# Designing a nanobody against mercuric reductase

The target is mercuric reductase from Bacillota, possibly a single domain of it: MKVTLKIEGMACGMCEAHVCETIRKAVPDAKKVKASKRKGTATFVTDQSLSKDELAKAIEETGYTCTGMDVD

The starting nanobody, numbered sequentially along its chain, is: QVQLQESGGGLVQAGSSLRLACAATGSDSPPDFMGWYRQAPGKQRGMVAIIAVEGNLYYADSVKGRFTISRDNAKNTVYLQMNSLKPEDTATYYCHAVIFRRVGGYIGASAYWGQGTQVTVSS

The predicted pose of the binder on its target:
């Protein structure tokens, strides 16, 4: 399944890398992890079930704001 | 429960250096992320520097090349060496730690914040 997060607060290039690492820690099997401060999004693919609430909380706890999440 | 103890702030002139330290206690393992955020009056709190337990480093664009974050795993302590300080570096600096752990069938994160230490850089 493909997951798209809406994220605010990525003010710098290394903020994108920090969000990607947060996703990898929260979803260890995540693949194709990308983040874009320009678009305000992060995307990844996973075969495992996930908790939207716990993932959004992980983004919030690492210092960013998660404003939406879409799972295809 | 994880507790963060900050030290090293102060008042200095532009061009000076300071070293901040933050010790984490109450955790059996090193936090997954440790580092520093800062907030000036009327501004939003922003990332300054983060070190991951695996060693990856993340710096804000405004401090890259001037600030260096490092970690002493034996003491569970992170340091921020701040060189070539500028008046715009004036802020309250907050230590921040994040721990990921299993929560049922998922992985959750918990964040911890220090009380903040003031850094003031005069021209």
């Amino acid at each position: 399944m493909k997951v798209t997060l809406k994220i605010e607060g990525m003010a710098c290039g290394m903020c994108e890398a920090h969000v990607c690492e947060t996703i990898r820690k929260a979803v260890p099997d995540a693949k194709k992890v990308k983040a874009s401060k320009r678009k305000g999004t992060a995307t990844f693919v996973t075969d495992q079930s996930l908790s939207k609430d716990e993932l959004a909380k992980a983004i919030e706890e690492t210092g960013y704001t998660c404003t939406g999440m879409d799972v295809d | 429960q994880v507790q963060l103890q900050e030290s090293g702030g102060g008042l200095v002139q532009a061009g000076s250096s300071l070293r901040l330290a933050c010790a984490a206690t109450g955790s059996d393992s090193p936090p997954d992320f440790m580092g520093w955020y800062r907030q000036a009056p009327g501004k939003q709190r922003g990332m300054v520097a983060i070190i991951a337990v695996e060693g990856n480093l993340y710096y804000a664009d405004s401090v890259k090349g001037r600030f260096t974050i490092s970690r002493d795993n034996a003491k569970n302590t992170v340091y921020l060496q701040m060189n070539s300080l500028k008046p715009e570096d004036t802020a309250t600096y907050y230590c921040h730690a994040v721990i990921f752990r299993r929560v049922g069938g998922y992985i959750g994160a918990s964040a911890y914040w220090g009380q903040g230490t003031q850094v003031t850089v005069s021209s």

All structures and binding outcomes here are computer predictions, and none has been measured.

## CDR3 at the target's loops

Is the binder's Ile107→Leu variant worth pursuing, given that this CDR3 isoleucine rests against target Ala26 and Pro28?

No, it is predicted to bind worse than the parent sequence, meaning the best design so far, which stays as it is. Leucine keeps target Ala26 but loses Pro28, and binder Phe100 slips off target Thr22. The two side chains are the same size, so where they branch probably matters.

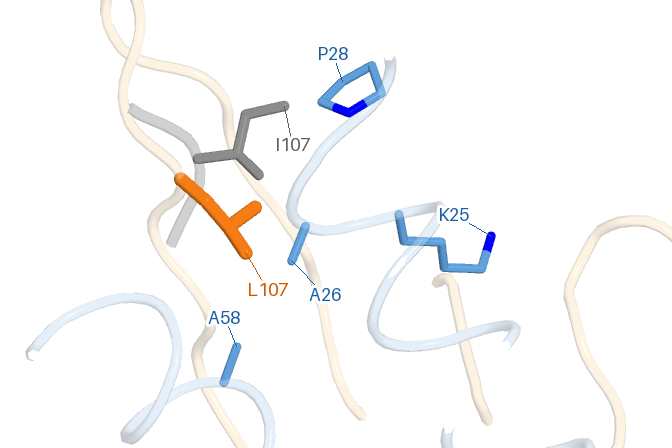
Binder Ile107→Leu is shown with target Lys25, Ala26, Pro28 and Ala58, with the old side chain gray, the new one orange and the target's residues blue. Dashes in these pictures mark polar contacts in a single prediction; the text goes by what most predictions agree on, which may be fewer bonds.

Imagine a binder that differs only by Tyr106→Leu, replacing a CDR3 ring that lies against target Leu50 and Ser51. How would its affinity compare?

Predicted affinity is lower, so tyrosine stays. Leucine gives up those contacts and only grazes target Glu54, perhaps because it lacks the ring's reach and flat face.

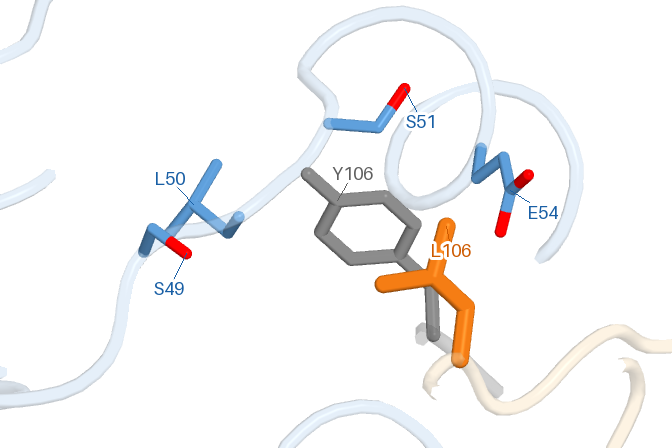
Binder Tyr106→Leu is shown with target Ser49, Leu50, Ser51 and Glu54.

Do Asp32→Tyr, Ile50→Arg and Tyr106→Phe together increase binding, decrease it or leave it unchanged? Binder Asp32 in CDR1 forms a salt bridge with target Lys25, binder Ile50 in CDR2 meets target His18, and binder Tyr106 lies on target Leu50 and Ser51.

Predicted binding decreases sharply, and the variant is dropped. It cannot be placed reliably on the target. Losing the salt bridge or forcing a long, charged arginine into a packed spot could contribute, but the effects cannot be separated.

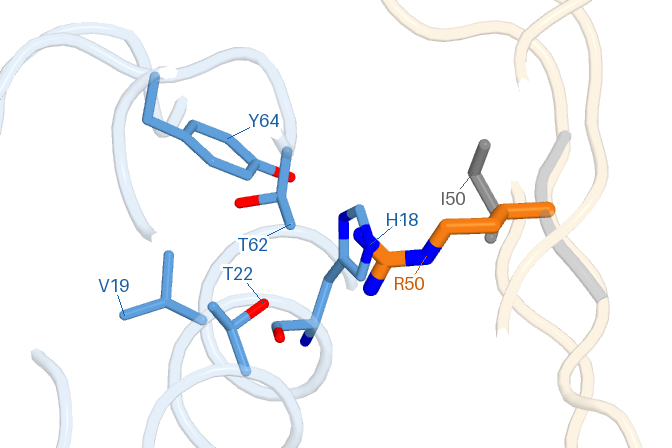
Binder Ile50→Arg is overlaid on the parent's pose near target His18, Val19, Thr22, Thr62 and Tyr64.

What verdict describes the effect of Tyr106→Ser, which takes the binder's ring away from target Leu50 and Ser51 but still offers a hydroxyl?

Decline is the prediction, and the parent sequence stands. Serine merely brushes target Glu54, while binder Ile107 trades target Pro28 for Leu55. A hydroxyl on so short a side chain seems unable to stand in for tyrosine's packing.

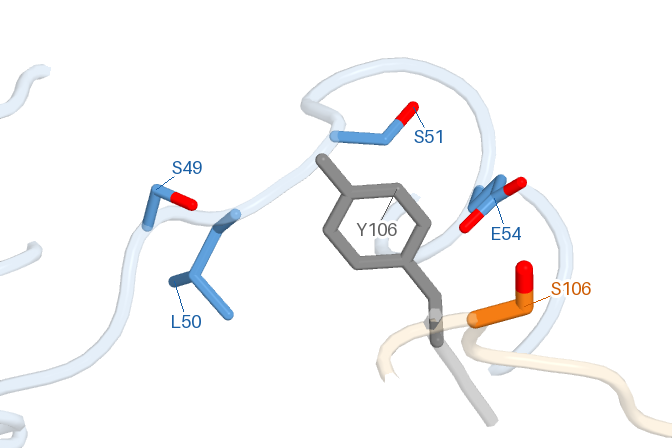
Binder Tyr106→Ser appears beside target Ser49, Leu50, Ser51 and Glu54.

## CDR1 on the helix around target Thr22

Is Phe33→Met likely to strengthen binding? This binder ring sits among target His18, Glu21, Thr22 and Lys25 and reaches Thr62 on another target helix.

No, it is expected to weaken binding greatly, so phenylalanine stays. Methionine loses target Thr22 and Thr62, binder Asp32 loses its salt bridge, and binder Phe100 leaves target Ala26. Binder Met47 and Tyr58 pick up target Met14, and the tyrosine also meets target Glu21, without making up the loss. The rigid ring probably seats the binder across the helices in a way that a flexible chain cannot.

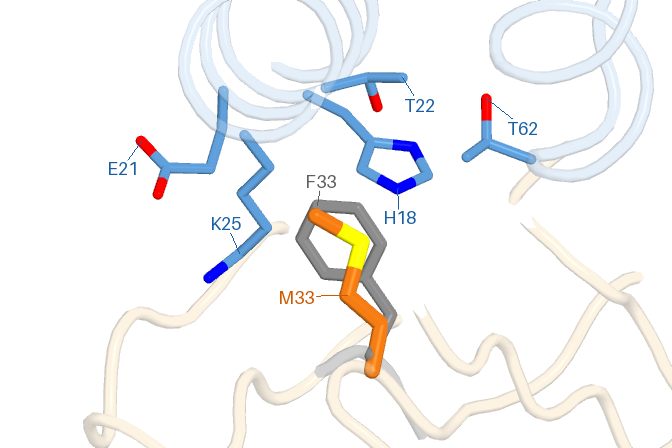
Binder Phe33→Met is shown among target His18, Glu21, Thr22, Lys25 and Thr62.

## CDR3 beside target Glu54

Is Tyr106→Arg worth pursuing, with a positive charge replacing the binder ring on target Leu50 and Ser51?

No, modelled binding is worse, and tyrosine is kept. Arginine leaves those residues to lie against target Glu54 and form a salt bridge with it. Like leucine and serine, it loses the original packing, which appears to be worth more than the new charge pair.

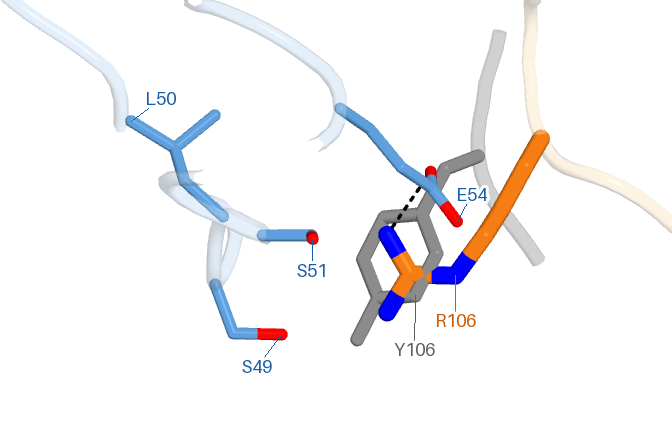
Binder Tyr106→Arg is drawn with target Ser49, Leu50, Ser51 and Glu54.

Suppose the only change is Gly108→Arg, at a binder glycine that scarcely reaches target Glu54. How would affinity compare?

Predicted affinity is higher, and this variant becomes the parent sequence. Arginine rests on target Glu54 and forms a salt bridge, despite coming near the like charge of target Lys57. Elsewhere, binder Lys64 gains target Met14 and binder Phe100 loses target Thr22. The charge pair probably pays off here because no existing side chain is sacrificed for it.

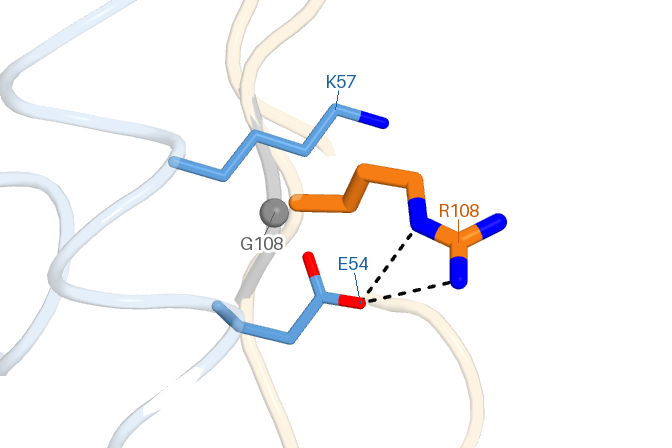
Binder Gly108→Arg is shown with target Glu54 and Lys57.

Is binding increased, decreased or unchanged by Asn56→Asp, Arg108→Ile and Ala111→Asn? Binder Asn56 grazes target Glu21, binder Arg108 pairs with target Glu54, and binder Ala111 touches target Glu61, making a backbone hydrogen bond to it.

Computed binding is greatly decreased, so none is kept. No dependable pose emerges. Isoleucine cannot form the salt bridge, and aspartate may repel target Glu21, though neither is tested alone.

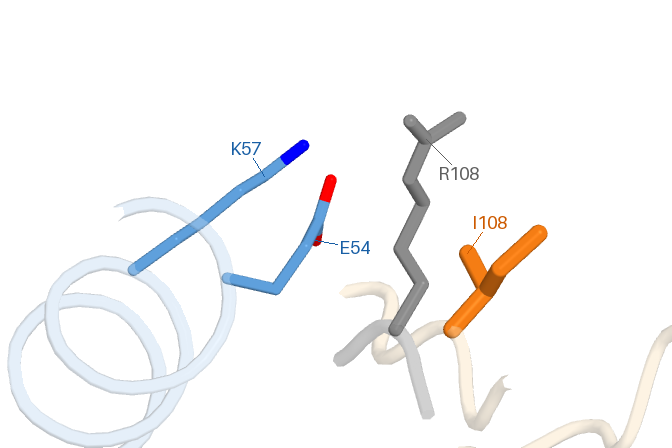
Binder Arg108→Ile is overlaid on the parent's pose beside target Glu54 and Lys57.

## Across the target's helices

What follows from Asp32→Gln, Phe33→Gln and Phe100→Leu? Binder Asp32 pairs with target Lys25, binder Phe33 spans the helices, and binder Phe100 in CDR3 covers target Lys25 and Ala26.

Decline, and a steep one, is predicted, leaving the parent sequence in place. The variant has no trustworthy bound arrangement. Removing a charge and aromatic packing together probably strips away much of the binder's hold around target Lys25.

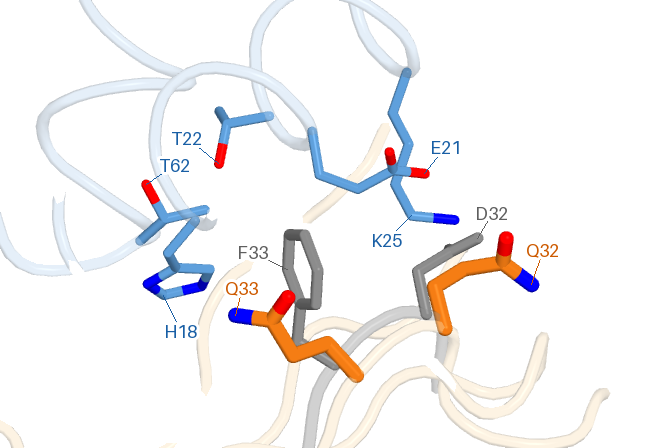
Binder Phe33→Gln and Asp32→Gln are overlaid on the parent's pose with target His18, Glu21, Thr22, Lys25 and Thr62.

Is Val98→Leu, which enlarges a binder CDR3 residue touching target Thr62, likely to strengthen binding?

No, it is predicted to weaken it, and valine stays. Leucine keeps target Thr62 and adds Glu61, but binder Ala109 loses its packing on that glutamate and binder Ala111 its backbone hydrogen bond. The extra bulk may push this stretch of CDR3 away from the helix.

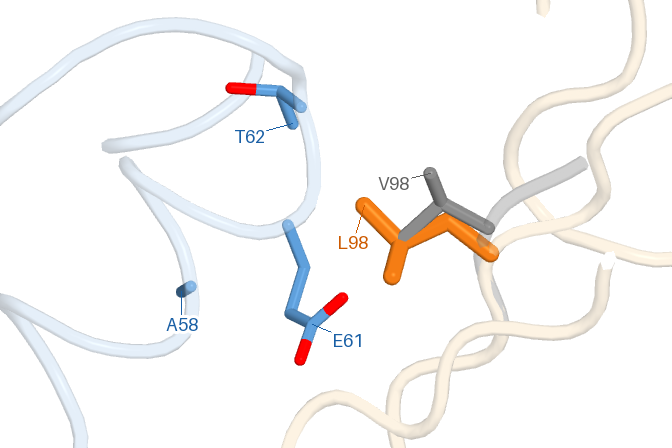
Binder Val98→Leu appears with target Ala58, Glu61 and Thr62.

Could you help me check whether Phe100→Leu alone, replacing the binder ring on target Lys25 and Ala26, makes a better binder than the parent sequence?

It makes a far poorer one in the prediction and is set aside. Leucine holds only target Lys25. Binder Arg108 also stops packing against target Glu54, and binder Ala111 loses its backbone hydrogen bond to target Glu61, which suggests that the ring helps position the rest of CDR3.

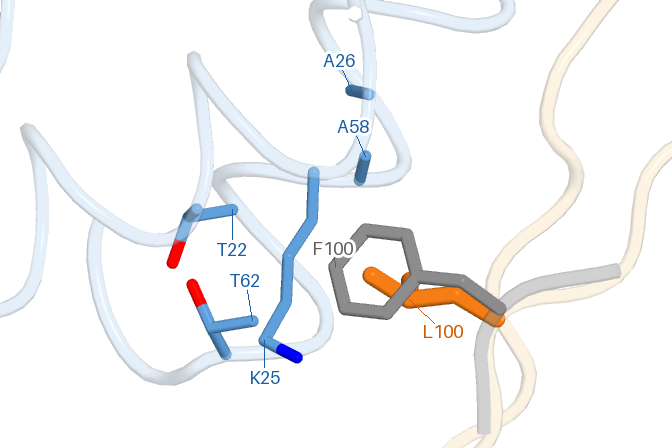
Binder Phe100→Leu is shown among target Thr22, Lys25, Ala26, Ala58 and Thr62.

Is a variant with Ile50→Gln, Tyr106→Ile and Ala111→Asn worth pursuing? In the parent sequence, binder Ile50 meets target His18, binder Tyr106 now lies on target Ser51 and Glu54, and binder Ala111 holds target Glu61.

No, it is expected to bind far worse and is discarded. Its position on the target is uncertain, so contacts cannot explain the result. Losing the tyrosine is costly in the single variants, but its share here is unknown.

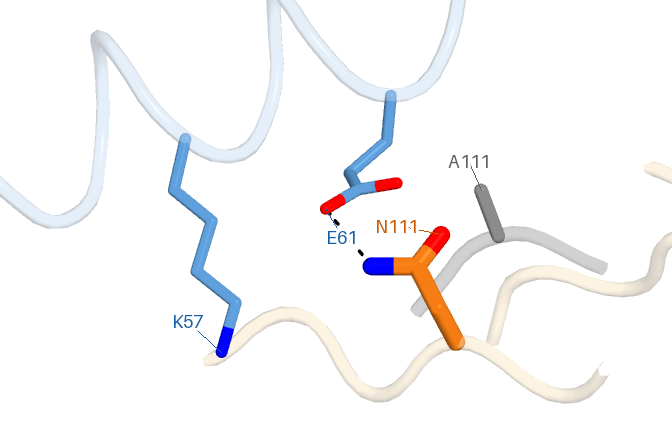
Binder Ala111→Asn is drawn beside target Lys57 and Glu61.

Picture the binder with His96→Asn, Phe100→Gln and Ile107→Ser, all in CDR3. The histidine hydrogen-bonds to the backbone of target Glu61 and touches Thr62, the phenylalanine covers target Lys25 and Ala26, and the isoleucine meets target Ala26 and Pro28. How would affinity compare?

Modelled affinity is much lower, and the parent sequence is retained. No convincing complex forms. Smaller, polar side chains plausibly leave the loop with too little nonpolar surface, although no single substitution can be blamed.

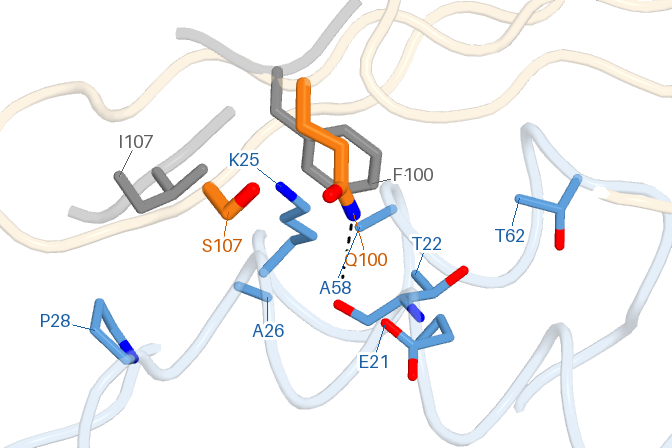
Binder Phe100→Gln and Ile107→Ser appear with target residues including Thr22, Lys25, Ala26 and Pro28.

Would you class binding as increased, decreased or unchanged after Phe100→Leu, Tyr106→Gly and Ala111→Gln? The binder's phenylalanine rests on target Lys25 and Ala26, its tyrosine on target Ser51 and Glu54, and its alanine on target Glu61.

It is predicted to be strongly decreased, and nothing carries forward. The pose is too uncertain to interpret. The leucine substitution is already very damaging alone, so this says little about glutamine at binder position 111.

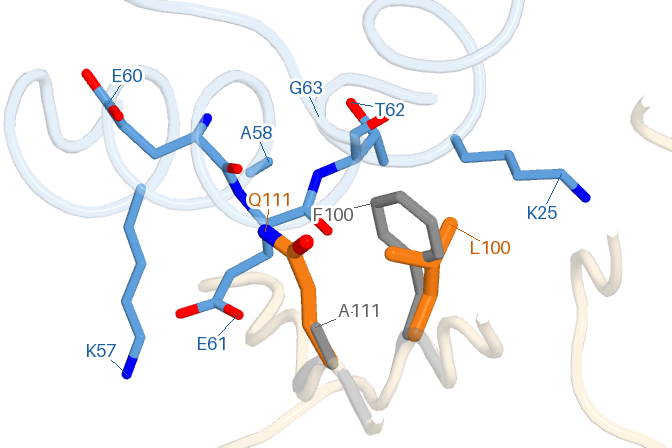
Binder Phe100→Leu and Ala111→Gln are overlaid on the parent's pose near target residues including Lys25, Ala58, Glu61 and Thr62.

## Around target Glu21, Lys25 and Glu61

Which word sums up Ala52→Ser, at a binder CDR2 residue with no lasting target contact?

Improvement is the prediction, and serine joins the parent sequence. It forms a hydrogen bond to target Glu21. Binder Asn56 and Tyr58 now do so too, and the tyrosine also leans on that glutamate. A small hydroxyl seems to fit without crowding and to help organize neighboring donors around the carboxylate.

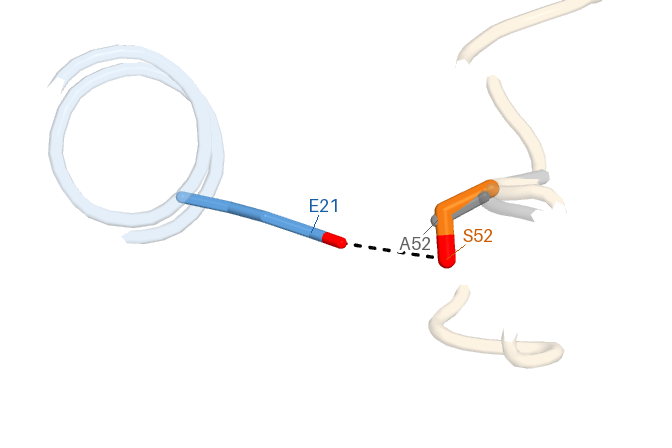
Binder Ala52→Ser is shown with target Glu21.

Are Asp28→Ser, Leu57→Glu and Ala111→Ser together likely to strengthen binding? Binder Asp28 has no consistent target contact, binder Leu57 just brushes target Met14, and binder Ala111 at this stage only rests against target Glu61.

Yes, computed binding is stronger, and all three enter the parent sequence. Binder Ser111 keeps the packing and hydrogen-bonds to target Glu61 through both backbone and side chain, while binder His96 loses its contact with target Thr62. Binder Ser28 and Glu57 gain no contacts. The new hydrogen bonds are a plausible explanation, but no variant isolates their contribution.

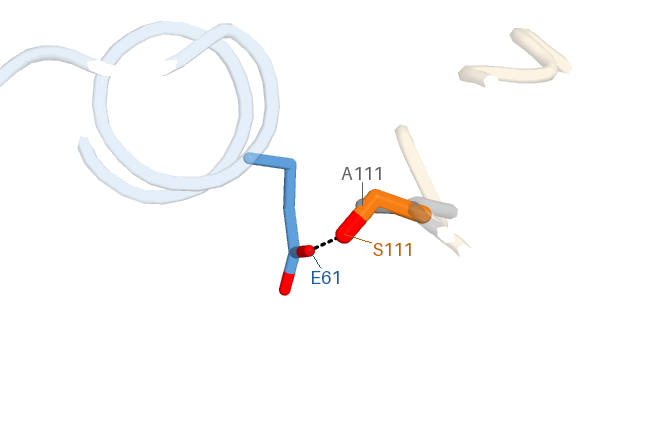
Binder Ala111→Ser is shown with target Glu61.

Could you check whether Ile50→Tyr, Tyr58→Val and Ser110→Gln give a better binder than the parent sequence? Binder Ile50 touches target His18, and binder Ser110 grazes target Glu61. Binder Tyr58 lies along target Met14, Ala17, His18 and Glu21, hydrogen-bonding to the last.

They give a much poorer predicted binder and are not adopted. Binder Tyr50 and Val58 each touch only target His18, and binder Gln110 finds no stable partner. Binder Tyr59 leaves target Met14, binder Phe100 leaves target Thr62, and binder Ser111 loses its backbone hydrogen bond. Shortening binder residue 58 probably contributes, though the other substitutions may too.

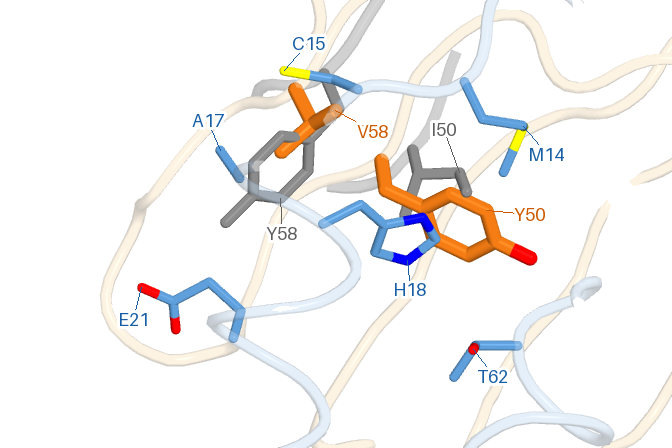
Binder Tyr58→Val and Ile50→Tyr appear with target residues including Met14, Ala17, His18 and Glu21.

Is Phe100→Asn worth pursuing, now that this binder ring contacts target Lys25, Ala26 and Thr62?

No, predicted binding is far worse, and phenylalanine stays. The variant cannot be positioned with any certainty. Since nonpolar leucine also fares badly, the site probably needs the ring's size and shape as well as its hydrophobicity.

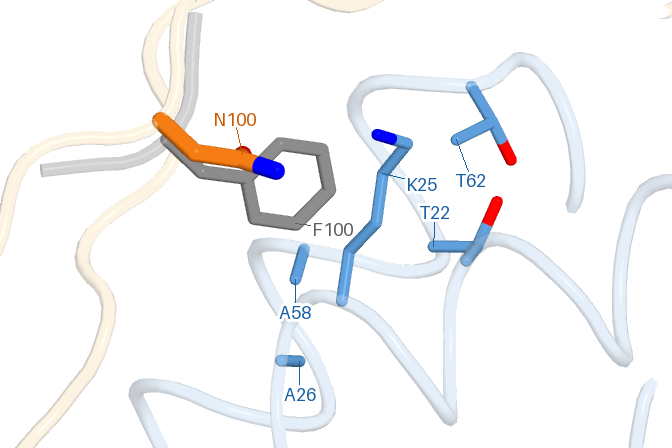
Binder Phe100→Asn is drawn among target Thr22, Lys25, Ala26, Ala58 and Thr62.

## The whole interface

The best design carries Asp28→Ser, Ala52→Ser, Leu57→Glu, Gly108→Arg and Ala111→Ser. It has a confidently modelled interface and is predicted to bind far better than the starting nanobody.

Its sequence is: QVQLQESGGGLVQAGSSLRLACAATGSSSPPDFMGWYRQAPGKQRGMVAIISVEGNEYYADSVKGRFTISRDNAKNTVYLQMNSLKPEDTATYYCHAVIFRRVGGYIRASSYWGQGTQVTVSS

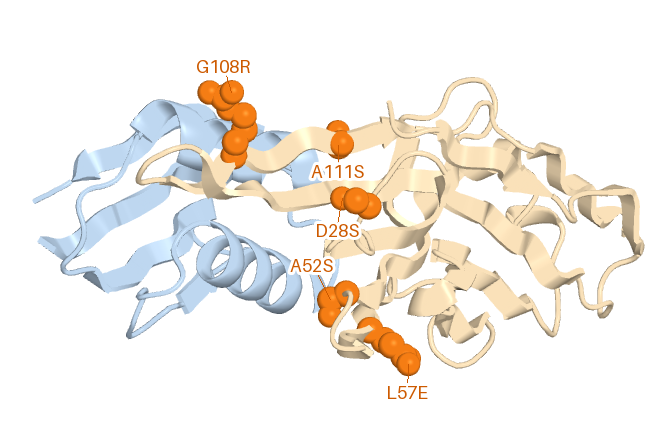
The final complex shows the target in pale blue and the binder in pale orange, with side chains that differ from the start as orange spheres.

What does this target want from a binder?

The predictions favor phenylalanines at binder positions 33 and 100, spanning the helices that carry target Lys25 and Thr62. Around them, they prefer the binder's compact Val98, its Tyr106 against target Ser51, and its Ile107 against target Ala26 and Pro28. The best design also retains salt bridges from binder Asp32 and Glu54 to target Lys25, binder Tyr58 along the helix at target His18, and hydrogen bonds from binder Tyr37 and His96 to the target backbone, although none of these residues is tested alone.

Beyond that core, the predictions favor giving the target's glutamates partners at binder positions that start out small. Arginine at 108 suits target Glu54, serine at 52 suits target Glu21 and, less certainly, serine at 111 suits target Glu61. They disfavor replacing the contacting rings with aliphatic or polar side chains, adding bulk at binder position 98, and gaining a salt bridge at the expense of established packing.